Q: A valine on a helix of the target, a STAS domain-containing protein from Nocardioides, sits ringed by side chains of a 69-residue minibinder.

The target sequence is: MQERPFTSTLDSGVLTVSGSIDEYAVMTLRNQIAAHSADYTGRVVIELSDVDYLPSVAIGVLAKAMSQARRAGGSVELVARRDTLAQRMLTVVALPYRESPDDEEPDPSGAPGAVA

The starting binder is: SLKLIFRVNMSKKTLKKMKKKGASPYQILLYYLFDPDLDPDDFDFSKYPDKYNSTLESDGEIVTITITA

Predicted structure:
């Protein structure tokens, strides 16, 4: 099996990442998150659905970036579609994510008065 | 089931401290990922129940944590 090259592209505030994330790619990703979030003061969304695997250092970079953004007034938000390895890995490590890049907040399905 | 392998760089001193606090390999991974600079006593392990079978092997400072999901 061929390993796909790491790619990351920014479009409309969404940083779409794909392929294989090695140690060099992790450093690139960290720098891009900082740059595209205006040093963690703005909002950036990271689309991870098409990555081959999330190594521990990449997960750590994502977790730290989310924390840094909270402290600096911005936000770093993760997206991973259903039925992807990225989503399963994020779930296991309890790192929050959405299933789409929409700004839609999940409704609490157990809230009193939810429509029937 | 799915086995997810996580390799982290962690000193033997830190690893021993985490084990003394009763952290599972899964919880040690979460500590590394979320805030490795905190004293382990300040990390709220109760927010991350130990709900996955997990194992840990170490070779020097390379710690391999395997999660069965």
């Amino acid at each position: 099996m061929q390993e796909r090259p790491f790619t990351s592209t920014l479009d409309s505030g969404v940083l779409t990442v794909s392929g294989s994330i090695d140690e060099y790619a992790v450093m690139t990703l960290r720098n891009q998150i900082a740059a595209h979030s205006a040093d963690y003061t703005g909002r950036v969304v990271i689309e991870l659905s098409d990555v081959d695997y999330l190594p521990s250092v990449a997960i750590g970079v994502l977790a730290k970036a989310m924390s840094q953004a909270r402290r600096a007034g911005g936000s770093v938000e993760l997206v991973a579609r259903r039925d992807t390895l990225a989503q399963r890995m994020l779930t296991v490590v309890a790192l929050p994510y959405r299933e789409s890049p929409d700004d839609e907040e999940p409704d609490p399905s157990g809230a009193p008065g939810a429509v029937a | 089931s799915l086995k997810l392998i996580f390799r982290v760089n962690m000193s033997k001193k830190t690893l021993k401290k985490m084990k003394k606090k009763g952290a599972s390999p899964y919880q040690i991974l979460l500590y590394y990922l979320f805030d490795p600079d905190l004293d382990p006593d300040d990390f709220d392990f109760s927010k991350y129940p130990d709900k996955y079978n997990s194992t840990l092997e170490s070779d020097g400072e390379i710690v391999t944590i395997t999660i069965t999901a």

How do they meet?

A: That valine, target Val92, lies against binder Leu4, Tyr26, Tyr52 and Ile67. Neighbouring target Val93 meets binder Phe6, Leu30 and Leu33, while the binder's first strand makes backbone hydrogen bonds to target Tyr53 and Ser56. All structures and binding effects here are computed, not measured, and may be mistaken.

Q: Take that binder as the parent sequence. What does Ser58→Val do, at a second-strand position with no lasting target contact?

A: It is predicted to impair binding severely, and no reliable binding arrangement emerges. Interface contacts do not explain this.

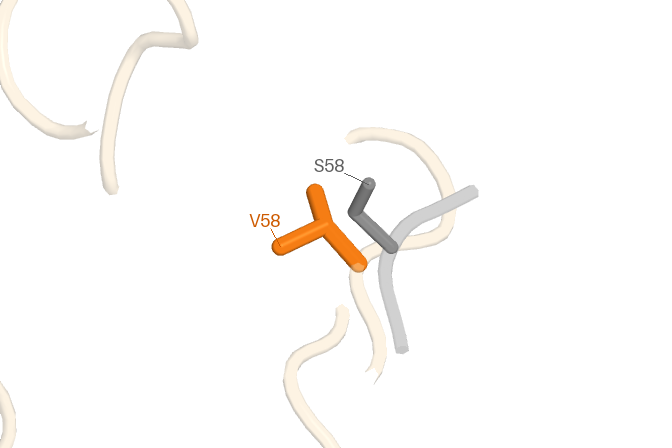
Ser58→Val on the parent pose, with the old side chain gray and the new orange; target residues, blue in close-ups, are too distant to appear. Only one of the repeated predictions is pictured each time, with dashes for its possible hydrogen bonds; the text counts only contacts that most of the models share.

Q: What about Leu4→Trp with Tyr26→Arg? First-strand Leu4 touches target Met89 and Val92; Tyr26, on the second helix, touches Val92 and hydrogen-bonds to its backbone.

A: The design is inferior by the score, and its placement is uncertain. Added bulk or charge may suit this nonpolar patch poorly, but the two effects cannot be separated.

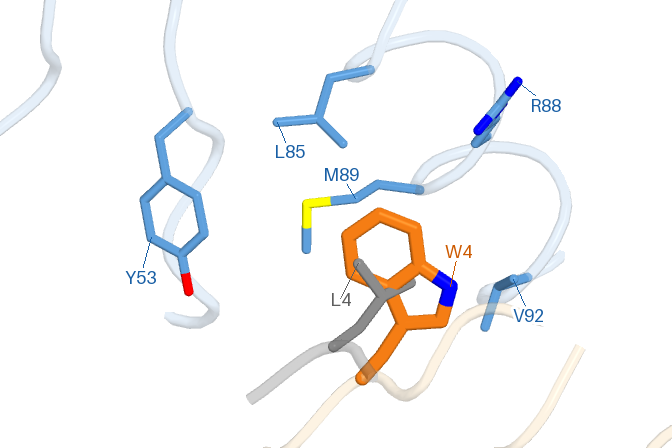
Leu4→Trp beside target Tyr53, Leu85, Arg88, Met89 and Val92.

Q: And Val8→Ile, where the first strand grazes target Ser56?

A: Predicted binding is about unchanged, so the parent sequence stays. Isoleucine also just brushes Ser56, apparently adding little, and binder Phe34 loses contact with target Ala63.

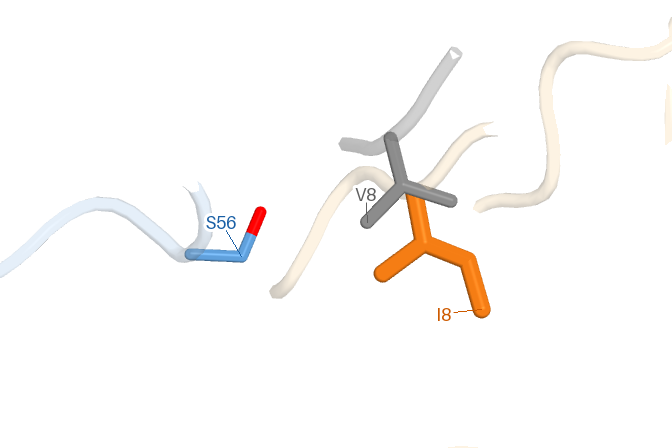
Val8→Ile near target Ser56.

Q: Met18, on the first helix, has no persistent target contact. How does Met18→Leu fare?

A: It is about level by the score and is not kept. Leu18 also stays off the interface, although binder Leu2 gains target Leu85 and binder Phe34 loses target Ala63.

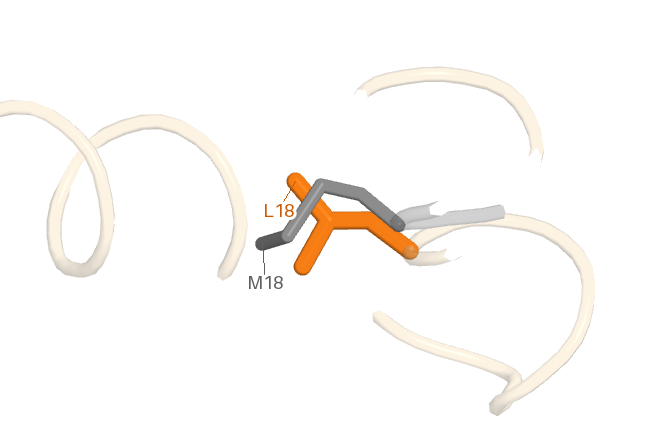
Met18→Leu, with no target residue near enough to draw.

Q: What of Phe6→Arg with Tyr52→Trp? First-strand Phe6 rests against target Ile59, Met89 and Val93, and loop residue Tyr52 against target Val92.

A: This design is far inferior by the score, with no dependable pose. Burying a charge among nonpolar side chains could be costly, though the larger ring at 52 may also contribute.

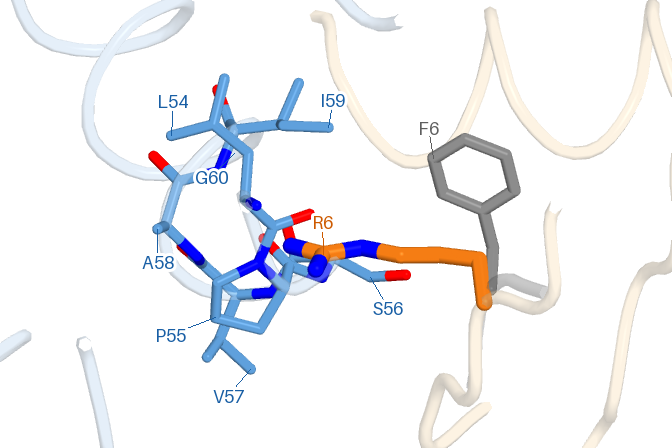
Phe6→Arg on the parent pose, with target Leu54 through Gly60.

Q: What if Tyr52→Leu alone changes that contact with target Val92?

A: A large impairment of binding is predicted, and the binder cannot be placed reliably. Leucine is hydrophobic but may lack the reach, flat ring or hydroxyl needed here.

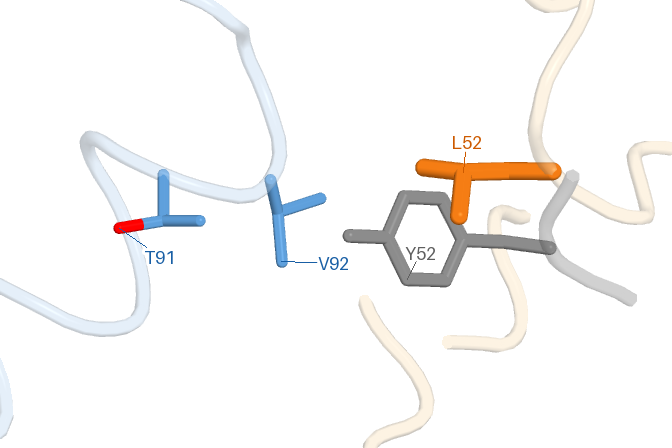
Tyr52→Leu beside target Thr91 and Val92.

Q: How about Tyr26→Met with Ile67→Leu, on the third strand? Both original residues touch target Val92.

A: The pair is predicted to impair binding greatly, leaving the complex poorly defined. Methionine cannot replace tyrosine's hydrogen bond, a plausible cause, but the altered branching at 67 could matter too.

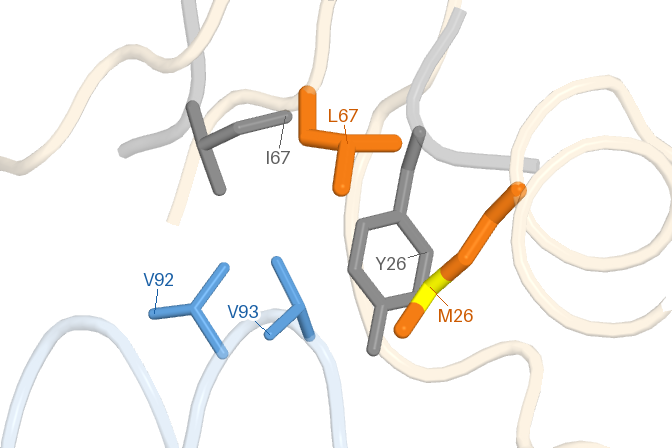
Tyr26→Met and Ile67→Leu with target Val92 and Val93.

Q: What does Phe6→Trp do among target Ile59, Met89 and Val93?

A: The score hardly moves, and Phe6 stays. Tryptophan keeps those contacts, adds target Ser56 and Val92, and hydrogen-bonds to the backbone of target Leu54; binder Leu2 also reaches target Leu85. A larger aromatic seems to fit, yet its extra contacts bring no predicted gain.

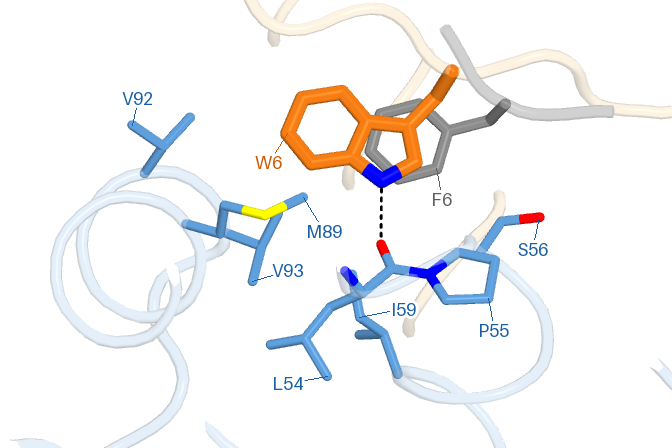
Phe6→Trp among target Leu54, Ser56, Ile59, Met89, Val92 and Val93.

Q: And Tyr26→Phe with Tyr52→Phe, removing the hydroxyls from both rings around target Val92?

A: By the score it is far inferior, and no clear docking emerges. The rings alone appear insufficient. Losing the hydrogen bond from 26 may be responsible, but either hydroxyl could matter.

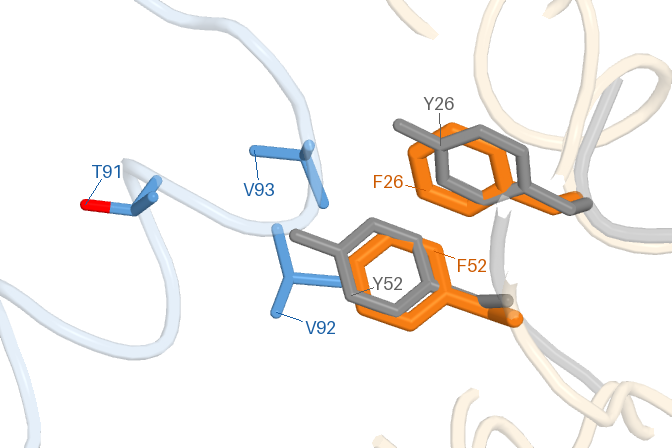
Tyr26→Phe and Tyr52→Phe on the parent pose, with target Thr91, Val92 and Val93.

Q: What about Tyr26→Trp, replacing the ring that touches target Val92 and bonds to its backbone?

A: It is predicted to improve binding greatly and becomes the parent sequence. Trp26 keeps the hydrogen bond, presumably through its ring NH, and the binder shifts. Binder Ile5 switches its backbone bond from target Tyr53 to Ser56, and binder Leu30 gains target Ala94. Target Met89 now meets binder Leu2 instead of Leu4 and Phe6. A differently placed donor may let the whole binder settle more favorably.

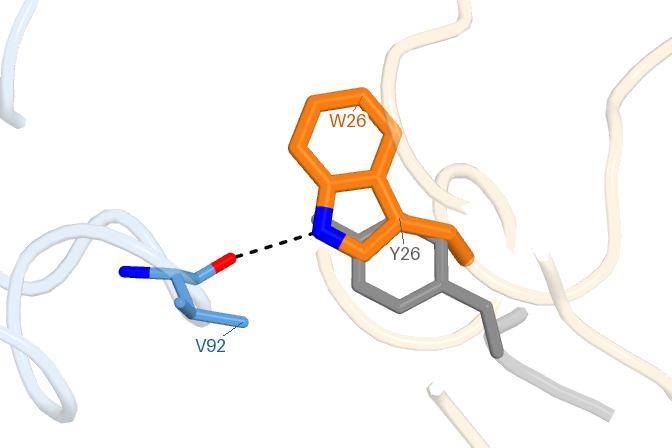
Tyr26→Trp beside target Val92.

Q: How does Leu33→Lys with Asp41→Ala fare? Second-helix Leu33 now touches target Ala63 and Val93; loop residue Asp41 has no regular target partner.

A: It is far inferior by the score. Lys33 lies against target Ile59, Val93 and Leu95 and bonds to Val93's backbone, but the binder moves, losing its bond to target Ser56 and contact with Ala94. Charge may fit badly on this nonpolar surface, though Asp41→Ala cannot be excluded.

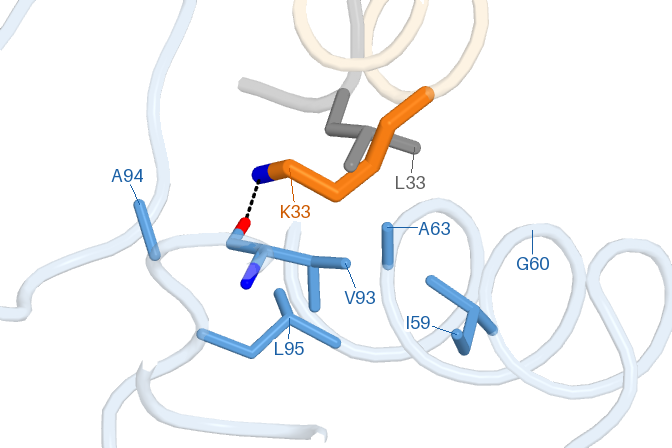
Leu33→Lys among target Ile59, Ala63, Val93 and Leu95.

Q: And Leu2→Met, where the first strand meets target Arg88 and Met89?

A: Predicted binding is strongly impaired. Met2 touches target Leu85 and Arg88, binder Ile5 returns to target Tyr53, and the contact with target Ala94 disappears. Leucine's branched shape may help hold the newer pose.

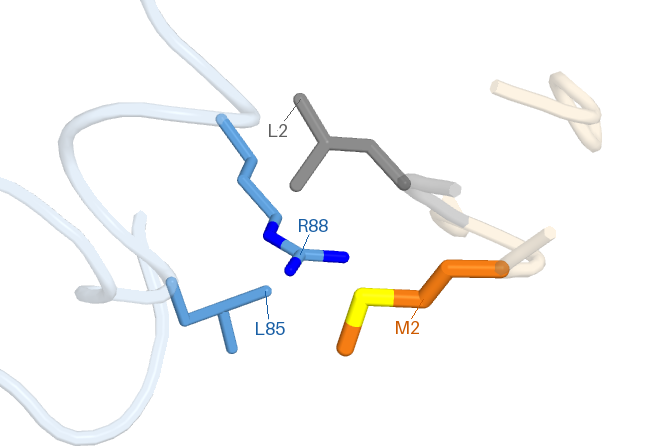
Leu2→Met with target Leu85 and Arg88, the parent binder overlaid on the new pose.

Q: What happens with Met18→Leu plus Leu30→Ile? Met18 is off the interface, while second-helix Leu30 touches target Val93 and Ala94.

A: The design is superior by the score, and both mutations enter the parent sequence. Ile30 keeps the same partners and Leu18 has none, so contacts do not explain the gain. Met18→Leu was neutral alone, which hints at Ile30, but that was in a different parent sequence.

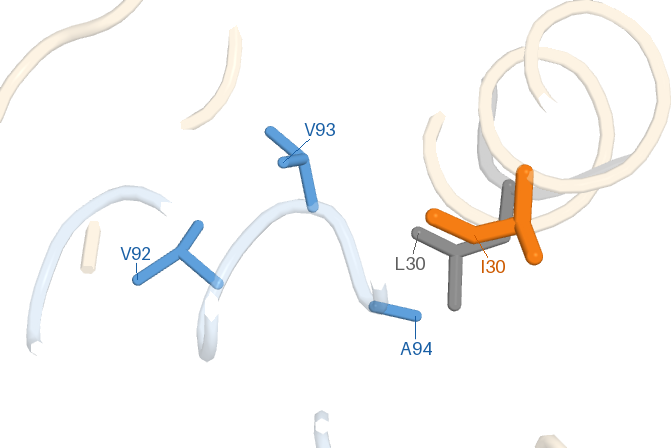
Leu30→Ile beside target Val92, Val93 and Ala94.

Q: Binder Asp35, in a loop, forms a salt bridge with target Arg71. What does Asp35→Asn do?

A: It is predicted to impair binding sharply. Asn35 finds no lasting partner, and the shifted binder loses its Ile5 bond to target Ser56 and its contacts with target Ala63 and Ala94. Since asparagine is similar in size, the negative charge probably anchors this edge.

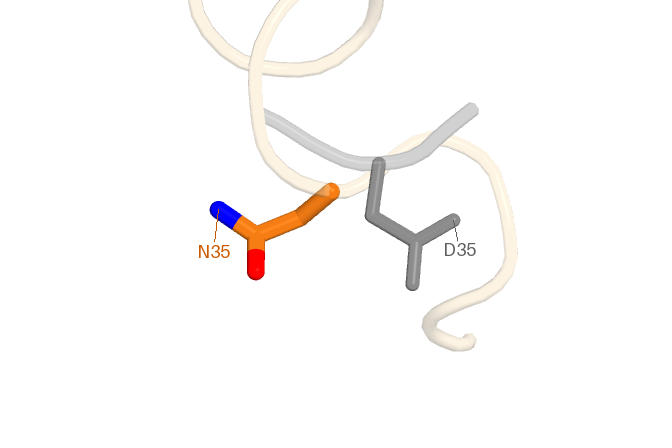
Asp35→Asn, the parent binder overlaid on the new pose, with no target residue near enough to draw.

Q: And Ile67→Gly, where the side chain now only skims target Val92?

A: That design is far inferior by the score and lacks a trustworthy pose. Glycine removes the side chain and favors strands poorly, so Ile67 may chiefly support the binder's own fold.

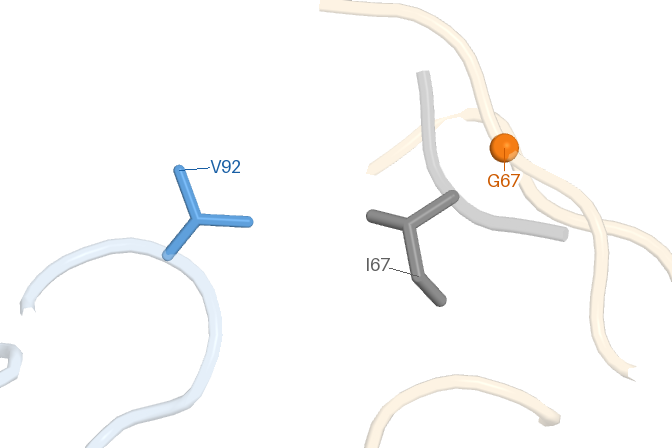
Ile67→Gly on the parent pose, near target Val92.

Q: What of Leu2→Trp with Phe6→Trp? Leu2 touches target Leu85, Arg88 and Met89; Phe6 touches target Ser56, Ile59 and Val93.

A: Together they are predicted to impair binding heavily. Trp2 meets target Arg88 and Val92, while Trp6 spreads across more surface and bonds to the backbone of target Leu54. Binder Ile5 reverts to target Tyr53, and contacts with target Ala63 and Ala94 vanish. The added bulk may displace the binder, but neither mutation is isolated in this parent sequence.

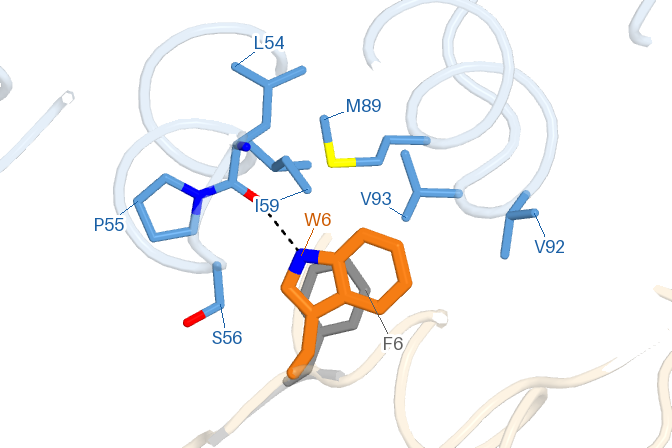
Phe6→Trp with target Leu54, Pro55, Ser56, Ile59, Met89, Val92 and Val93, the parent binder overlaid on the new pose.

Q: How does Phe6→His do against the same target Ser56, Ile59 and Val93?

A: It comes out far inferior by the score, with no convincing placement. Histidine is smaller and more polar, suggesting that this position needs a large hydrophobic surface and not merely a ring.

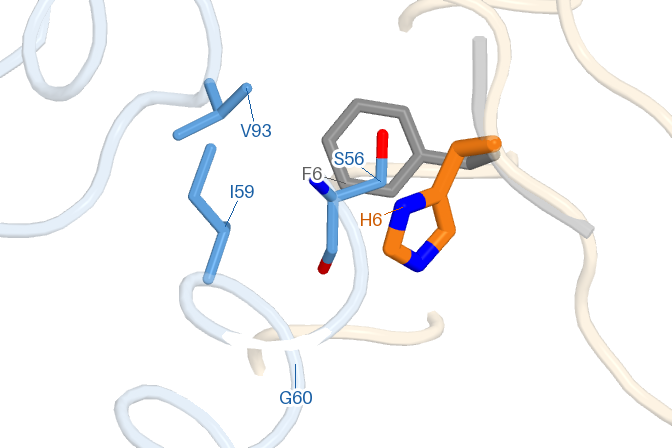
Phe6→His on the parent pose, with target Ser56, Ile59, Gly60 and Val93.

Q: And Ile30→Thr, against target Val93 and Ala94?

A: Predicted binding stays much the same, and Ile30 is retained. Thr30 only brushes those residues, so close packing here seems dispensable. Threonine and isoleucine both branch at the beta carbon, unlike leucine, and that shape might count for more.

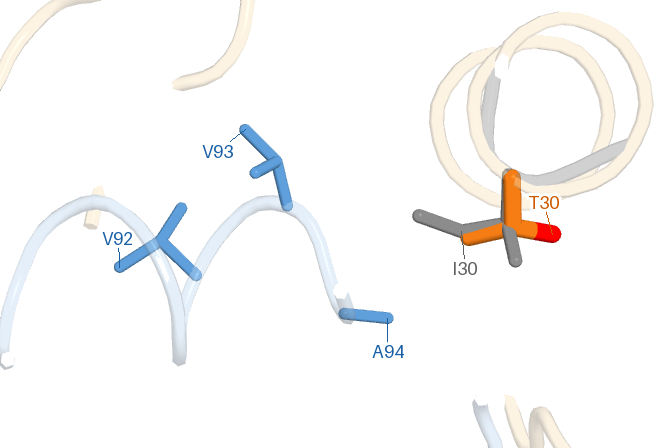
Ile30→Thr beside target Val92, Val93 and Ala94.

Q: What about Ile5→Pro with Tyr52→Lys? Ile5 makes the backbone bond to target Ser56, and Tyr52 leans on target Val92.

A: A severe impairment of binding is predicted, and the pose is unresolved. Proline lacks a backbone NH and distorts strands, while lysine swaps a ring for a charge. Either could be responsible.

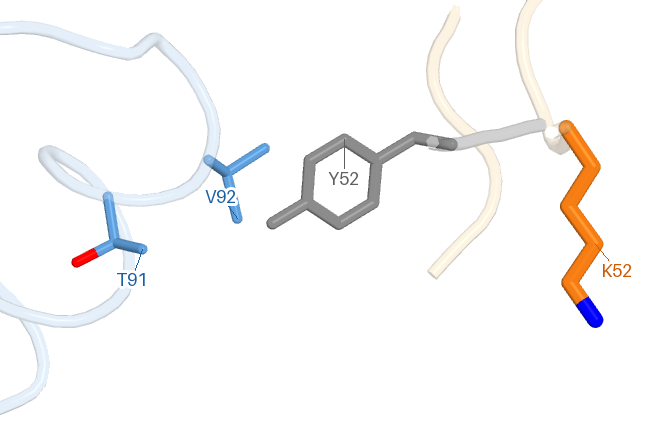
Tyr52→Lys on the parent pose, with target Thr91 and Val92.

Q: Which design is best overall?

A: The one carrying Met18→Leu, Tyr26→Trp and Leu30→Ile. It is far superior to the start by the score, and its interface is predicted with confidence.

Its sequence is: SLKLIFRVNMSKKTLKKLKKKGASPWQILIYYLFDPDLDPDDFDFSKYPDKYNSTLESDGEIVTITITA

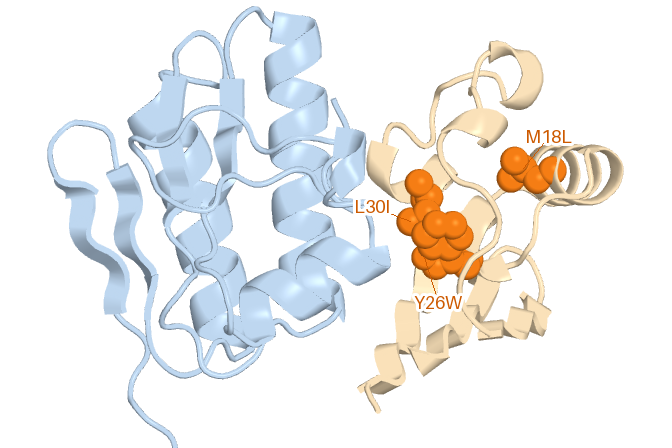
The final complex, with the target pale blue, the binder pale orange and the mutated side chains as orange spheres.

Q: What does this target want from a binder?

A: The predictions favor a hydrophobic cover over target Ile59, Val92 and Val93, held by polar anchors. Those anchors are binder Trp26 bonding to the backbone of target Val92, the binder's Ile5 backbone bonding to target Ser56, and binder Asp35 and Asp37 pairing with target Arg71.

On the binder, they favor leucine at 2, a large nonpolar aromatic at 6 and tyrosine at 52. Leucines at 4 and 33 look suitable, though they change only in paired mutations, and position 30 accepts isoleucine or threonine. The predictions argue against charges in the nonpolar patch, histidine at 6, neutralizing Asp35 and, less certainly, losing the donor at 26. They also favor keeping binder Ser58 and Ile67 despite little or no target contact, and preserving the overall pose over adding contacts at any one residue.